A minibinder on the sheet of a cupin protein

The surface covered by the binder was a stretch of β-sheet, largely nonpolar and bordered by loops and charged side chains. It belonged to a mannose-6-phosphate isomerase-like protein of the cupin superfamily, from Actinomycetes. All structures and binding outcomes described here were computed, and none was measured.

Target sequence: MSTDSVESELIRTSLLAADLAGSDFVIAEWEQPPSTSGKPEPVAPLHVHRGDDEAWYVLAGSLGFSFDGREFEVPAGGAALARAGVVHTYWNAAPVVARYLLITTPKIRELIAVLHDRERQQGRSTAEIFAAYDSELA

Starting binder, 72 residues: MIRLSRRPSGERVFSFSNGGAFTVEIVEDPPDADGRRYYTLTKREGDRTRRQRILADAPLSEIVEAIFEILR

Predicted structure:
Amino acid sequence: MSTDSVESELIRTSLLAADLAGSDFVIAEWEQPPSTSGKPEPVAPLHVHRGDDEAWYVLAGSLGFSFDGREFEVPAGGAALARAGVVHTYWNAAPVVARYLLITTPKIRELIAVLHDRERQQGRSTAEIFAAYDSELA
Amino acid sequence: MIRLSRRPSGERVFSFSNGGAFTVEIVEDPPDADGRRYYTLTKREGDRTRRQRILADAPLSEIVEAIFEILR
Repeated sequence: MSTDSVESELIRTSLLAADLAGSDFVIAEWEQPPSTSGKPEPVAPLHVHRGDDEAWYVLAGSLGFSFDGREFEVPAGGAALARAGVVHTYWNAAPVVARYLLITTPKIRELIAVLHDRERQQGRSTAEIFAAYDSELA
Repeated sequence: MIRLSRRPSGERVFSFSNGGAFTVEIVEDPPDADGRRYYTLTKREGDRTRRQRILADAPLSEIVEAIFEILR
């Protein structure tokens, strides 16, 4: 699972989706260490969320992105928003740790949680898991 | 440094910080007189405080833009 390459910090939201009505967003803090292979590895496979926006705010370092084939880099203090339907991935191309906020809907936060938890995956392929959350590998 | 808490009055508070450089709190306000619900975003950085409100039922992209603006 490509999103599992780094598990440095995962901050749970207040959402247990079944227990909290009315909450429309989740904010988590993440770290992505520098690539050890000399080429940046995407944090997640190239994919799309059909009904959900996803956003990043860079706290330290920088992140590279691909949005619908357009690549760009965002330094600390910058942000990126992948609206629903934008095919995207991201990576750390810098020689320092990137720290960032990841802002999602509860649905996409749950997708991320399942992708990090083999028991919850229940033997499904990555493509099947993405499809269960209105998402698709590209 | 993301944390959920409640004020004594019951409002949910999301808070996050960047190593002490700043703290942002997002509070789910009780409904106003017309029944509308808001998030109030407050950034504290040293002695400075910035505040912004956004309708709680706004699309996520608008909530994200409010978060980006308060962080600016």

The binder met this surface with several strands and a helix. Each step made substitutions in the running best, initially the starting design, and was judged against it.

The first step was Ile26Tyr, at a residue of the binder's third strand that rested against the target's Phe25. The substitution was predicted to be harmful, and the variant could not be placed reliably on the target. A longer aromatic side chain with a hydroxyl may have fitted poorly where a compact aliphatic one had met the ring.

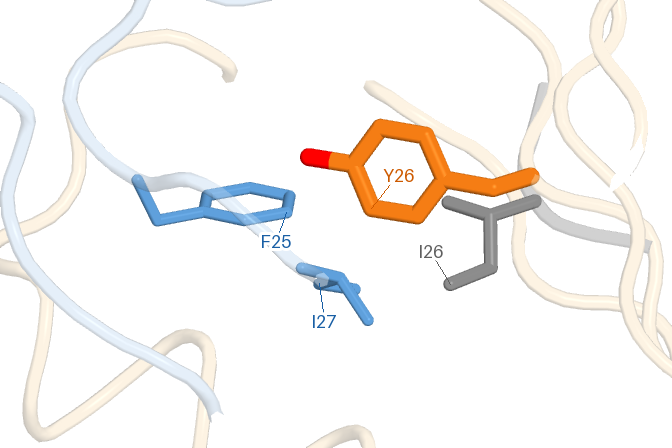
Ile26Tyr near the target's Phe25 and Ile27, with the old side chain gray, the new one orange and target residues blue. Here and below, any dashes link polar atoms that lie close in one sampled model; the text goes by what most predictions agree on, which may be fewer bonds.

Phe22Val altered the same strand, where the binder's phenylalanine only grazed the target's Leu59. The predicted effect was negative, with no dependable model of the complex. So slight a contact hardly explained this; the ring may have supported the binder's own fold.

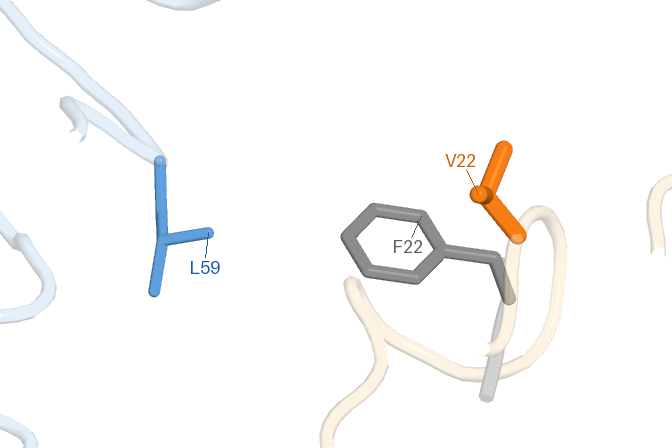
Phe22Val beside the target's Leu59.

Arg12Ser+Ile63Ala combined two truncations. The binder's Arg12 brushed the target's Leu20 and Ser23, while its helical Ile63 lay against the target's Phe25. The pair was predicted to weaken binding and left the binding mode uncertain. Loss of nonpolar cover over Phe25 was a plausible cause, but the two substitutions were not separated.

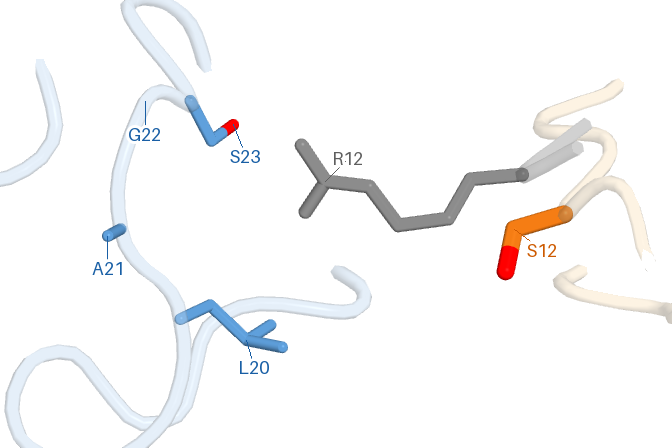
Arg12Ser, with the variant laid onto the earlier pose, near the target's Leu20, Ala21, Gly22 and Ser23.

Ser61Glu changed a helix residue that made a backbone hydrogen bond to the target's Asp53 and another hydrogen bond to its Arg83. It was predicted to be harmful, and no convincing complex emerged. Although glutamate might have paired with the arginine, it probably also brought bulk and negative charge too close to the aspartate.

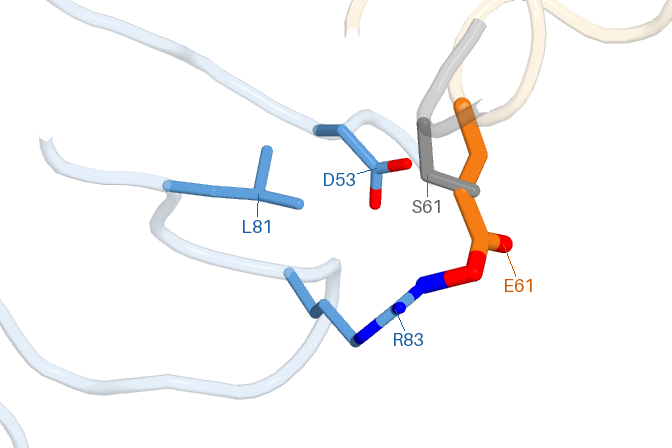
Ser61Glu among the target's Asp53, Leu81 and Arg83.

Ile2Phe enlarged a residue of the binder's first strand that lay along the target's Ile27, Ala28 and Glu29. Binding was predicted to weaken, and the variant's position was unresolved. A rigid ring may have been hard to accommodate where the two strands met.

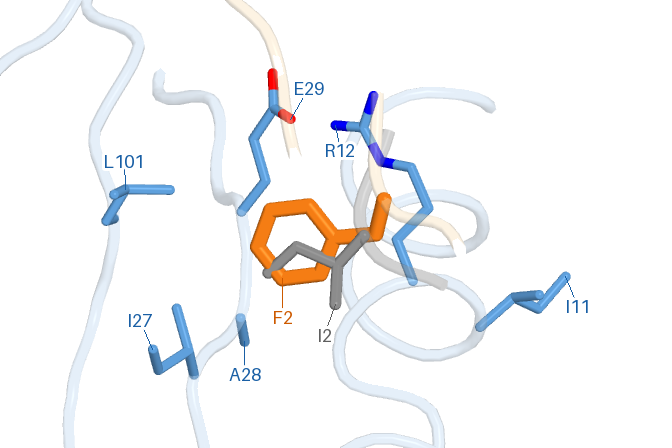
Ile2Phe with the target's Ile27, Ala28, Glu29 and Leu101.

Asn18Ser shortened a side chain on the binder's second strand that touched the target's Leu59 and hydrogen-bonded to its Arg99. The predicted effect was negative, without a trustworthy arrangement of the chains. Serine can accept a hydrogen bond, but perhaps lacked the reach to do so here.

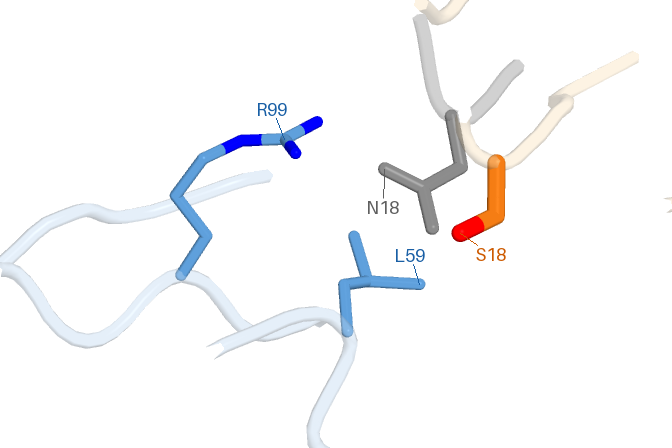
Asn18Ser near the target's Leu59 and Arg99.

Tyr39Asn replaced a ring on the binder's fourth strand that leaned on the target's Phe25. This was predicted to be very harmful, and the model gave no secure placement. A small polar amide presumably could not replace the broad aromatic surface of tyrosine.

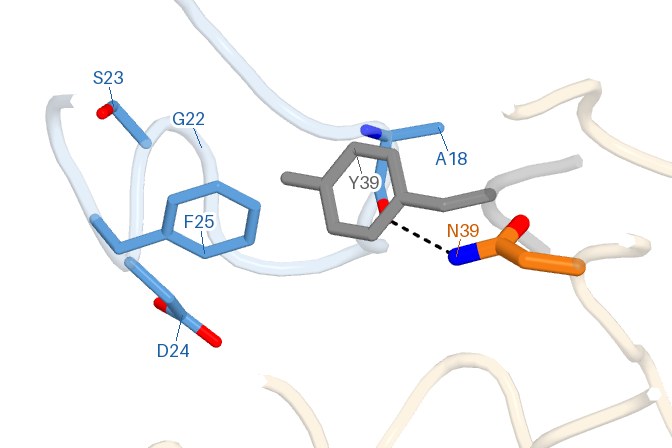
Tyr39Asn beside the target's Gly22, Ser23, Asp24 and Phe25.

Leu60Ala trimmed a helix residue nestled among the target's Phe25, Asp53, Thr104 and Thr105. It was predicted to weaken binding greatly, again with no reliable complex. A methyl group probably left empty much of the space that leucine had filled next to Phe25.

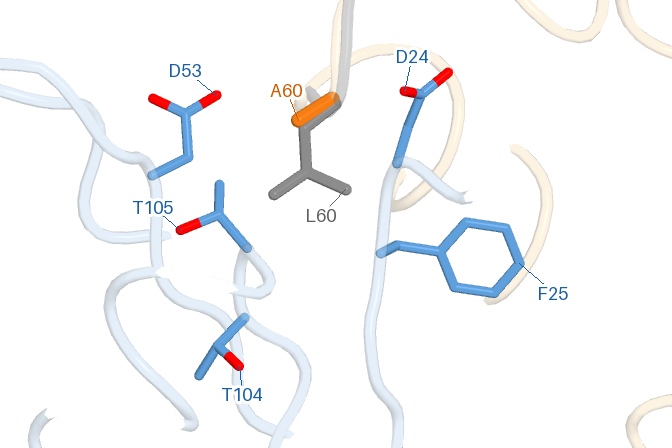
Leu60Ala, with the variant laid onto the earlier pose, near the target's Phe25, Asp53, Thr104 and Thr105.

Asn18His returned to the binder residue that met the target's Leu59 and Arg99. The substitution was predicted to be harmful and left the docking in doubt. Histidine, like serine, is polar, which suggested that the size and geometry of the asparagine amide mattered as well as its polarity.

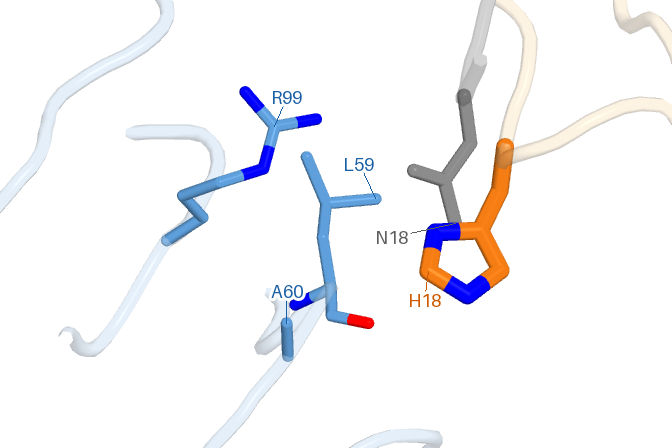
Asn18His with the target's Leu59, Ala60 and Arg99.

Leu4Ala+Phe14Leu changed the binder's first and second strands. Leu4 had only skimmed the target's Ser14, and Phe14 had no consistent partner on the target. The predicted effect was positive, and this variant became the running best. The new Leu14 settled against the target's Ala18, Leu20 and Ile27, while Ala4 lightly met its Ala18 and Asp19. Leucine may have suited this aliphatic patch better than a flat ring, with alanine making room, but neither substitution could be credited alone.

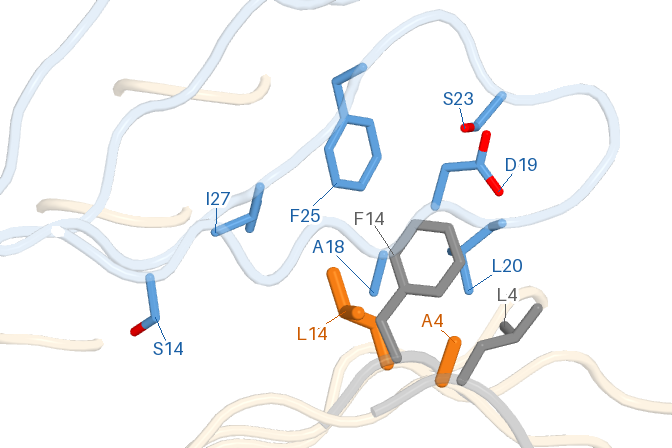
Leu4Ala+Phe14Leu near the target's Ser14, Ala18, Asp19, Leu20 and Ile27.

Ile2Met+Phe68Met introduced two flexible side chains. In the running best, the binder's Ile2 touched the target's Ile27, and its helical Phe68 spanned the target's Trp56, Tyr57, Ala79 and Ala80. Together the substitutions were predicted to weaken binding. Met2 extended to the target's Ala18, Ala28 and Glu29, with a backbone hydrogen bond to the last, and the binder's Asn18 gained a hydrogen bond to the backbone of the target's Leu59. Met68, however, kept only Ala79. Losing the ring's broad coverage may have outweighed the gains, though Met2 could also have contributed.

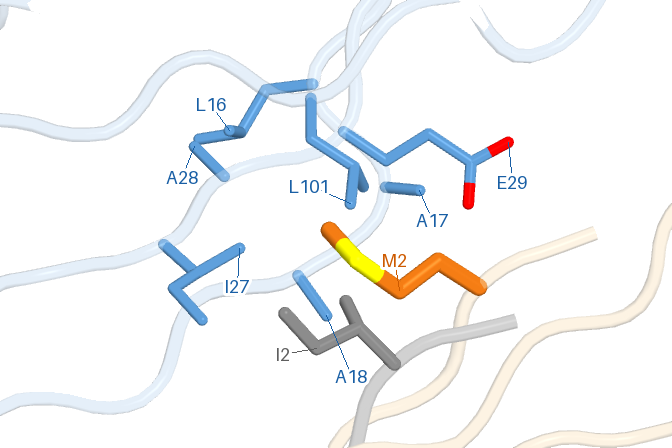
Ile2Met with the target's Ala18, Ile27, Ala28 and Glu29.

Val64Ile added a carbon to a helix residue seated on the target's Ala55 and Ile103. It was predicted to be helpful and was carried forward. Isoleucine kept those partners and reached the target's Leu81, and the binder's Phe68 now also met the target's Ala55. The binder's Leu60 drew away from the target's Asp53, Thr104 and Thr105. Fuller packing on the nonpolar sheet seemed to be worth that shift.

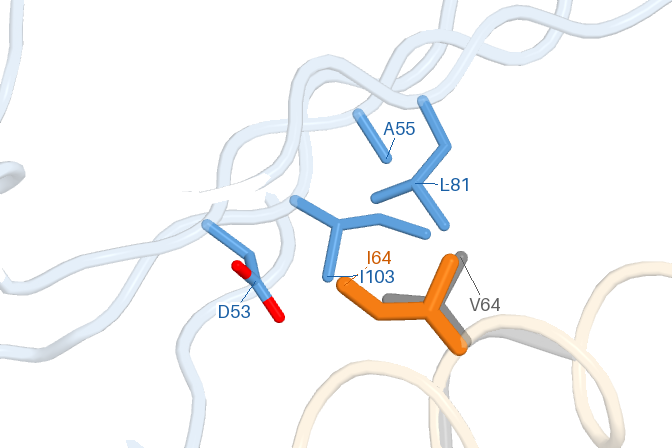
Val64Ile among the target's Asp53, Ala55, Leu81 and Ile103.

Thr49Val exchanged a hydroxyl for a methyl on the binder's fifth strand, at a position with no lasting target contact. It was predicted to be harmless but brought no gain, and was not kept. Valine also stayed clear of the target, and its similar shape probably suited the strand equally well.

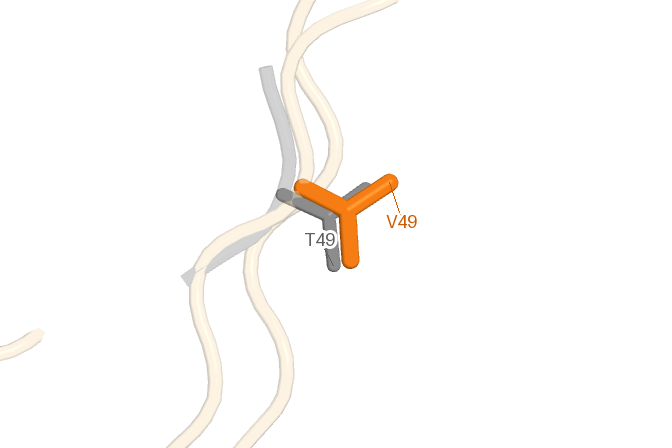
Thr49Val, with no target residue close enough to be drawn.

Gly19Gln gave a side chain to a binder loop residue that had not engaged the target. It was predicted to strengthen binding and joined the running best. The glutamine lay against the target's Arg99, already the partner of the binder's Asn18. Its length and neutral amide probably allowed it to cover part of the arginine while remaining comfortable in water.

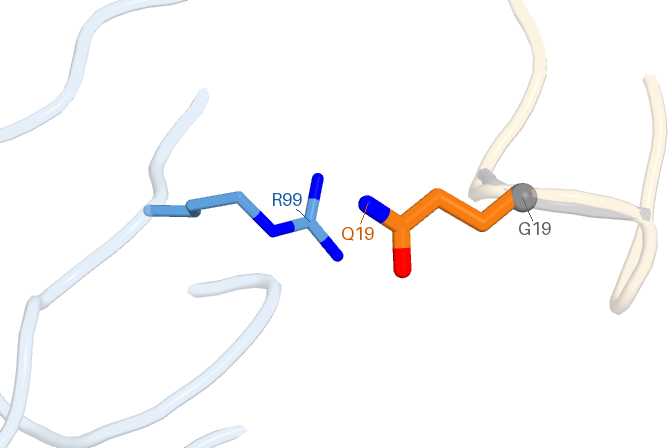
Gly19Gln beside the target's Arg99, with the old binder laid onto the new pose.

Glu65Leu removed a charge from a helix position that made only glancing contact with the target's Leu81. The predicted effect was neutral, and glutamate was retained. Leucine came no more firmly against Leu81, so the position seemed too peripheral for added nonpolar surface to count.

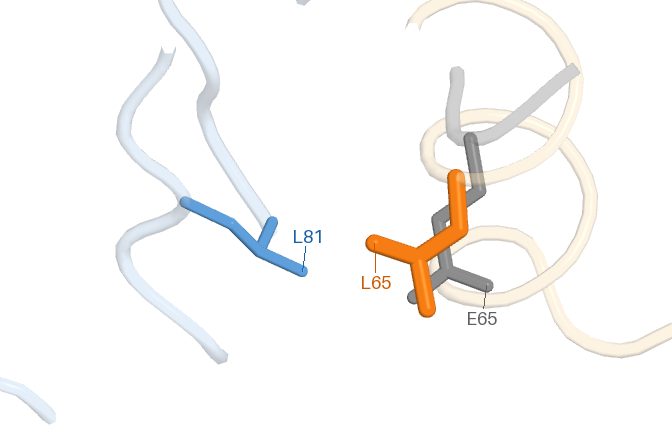
Glu65Leu near the target's Leu81.

Ala4Leu+Gln19Asp restored one original binder residue and made another acidic. Ala4 by then had no persistent target contact, and Gln19 rested on the target's Arg99. The combination was predicted to be harmful. Yet Leu4 met the target's Leu16 and Ala18, Asp19 formed a salt bridge with its Arg99, and the binder's Glu28 hydrogen-bonded to the backbone of the target's Ala21. These contacts did not explain the loss. An exposed salt bridge may have been worth less than glutamine's packing, or Leu4 may have crowded its neighbors.

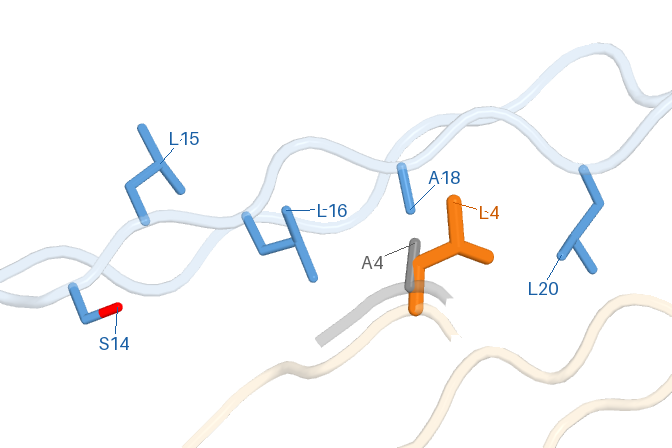
Ala4Leu near the target's Ser14, Leu16, Ala18 and Leu20.

Asn18Leu placed a nonpolar side chain of similar size where the binder touched the target's Leu59 and hydrogen-bonded to its Arg99. Binding was predicted to weaken sharply. Leucine preserved the Leu59 contact but could not make the hydrogen bond. Taken with serine and histidine, this suggested a need for an acceptor held at the particular distance and angle that asparagine provided.

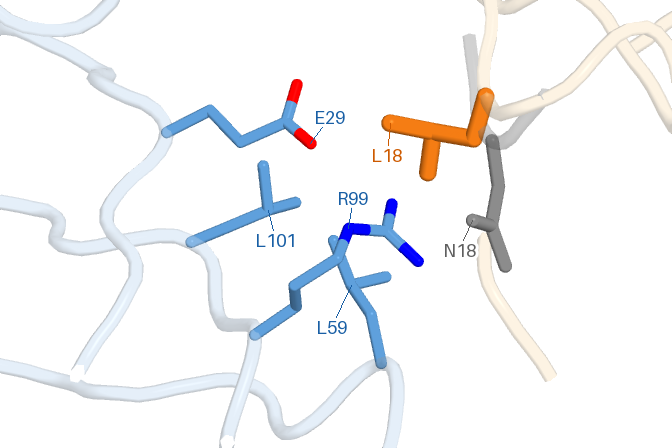
Asn18Leu with the target's Glu29, Leu59, Arg99 and Leu101.

Ser17Asp added a charge on the binder's second strand, where serine had faintly touched the target's Glu29. The substitution was predicted to be helpful and was kept. Aspartate made no stable target contact, although the binder's Ser61 now pressed against the target's Arg83. The contacts offered no clear reason for the gain, which may have been indirect.

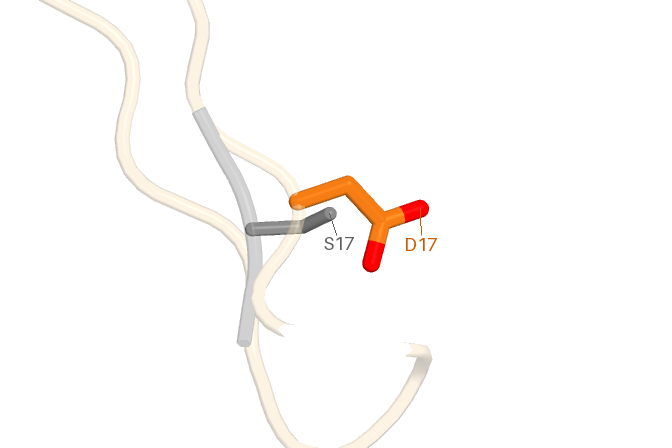
Ser17Asp, with no target residue near enough to be shown.

The best design overall carried Leu4Ala+Phe14Leu+Ser17Asp+Gly19Gln+Val64Ile. It was predicted to bind far better than the starting design, and its interface was modelled with confidence.

Final binder: MIRASRRPSGERVLSFDNQGAFTVEIVEDPPDADGRRYYTLTKREGDRTRRQRILADAPLSEIIEAIFEILR

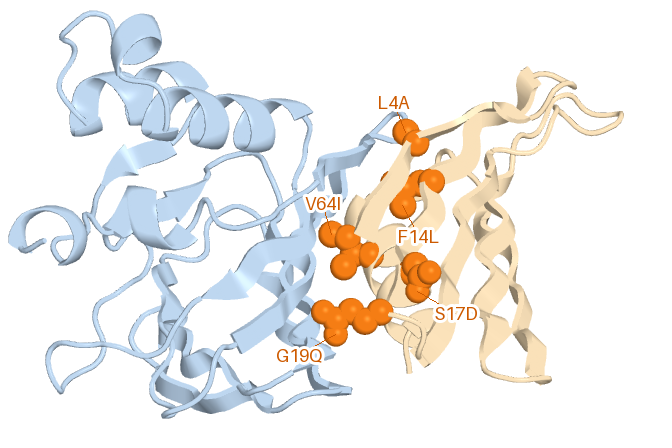
The whole final complex, with the target pale blue, the binder pale orange and side chains that differ from the start as orange spheres.

The predictions favored a close nonpolar enclosure of the target's Phe25, supplied by the binder's Ile26, Tyr39, Leu60, Ile63 and Ile67, with the aromatic Tyr39 and the full length of Leu60 especially important. Along the helix, they favored isoleucine at binder position 64 over the target's Ala55, Leu81 and Ile103, and probably a ring at 68 across its Tyr57 and Ala79. The binder's Leu71 continued this face onto the target's Tyr57 and Leu101. On the strands, branched aliphatic residues at binder positions 2 and 14 suited the patch around the target's Ile27, the latter tested only alongside alanine at 4.

At the polar margins, the predictions favored neutral amides, the binder's Asn18 and Gln19, both hydrogen-bonded to the target's Arg99 in the final model, and serine rather than glutamate at binder position 61, near the target's Asp53 and Arg83. They also preferred Asp17 and Phe22 in the binder, for reasons the contacts left open. They argued against shrinking the side chains around the target's Phe25, putting rings at binder positions 2 or 26, replacing the binder's Asn18, and assuming that a new salt bridge or a more hydrophobic rim would improve a design.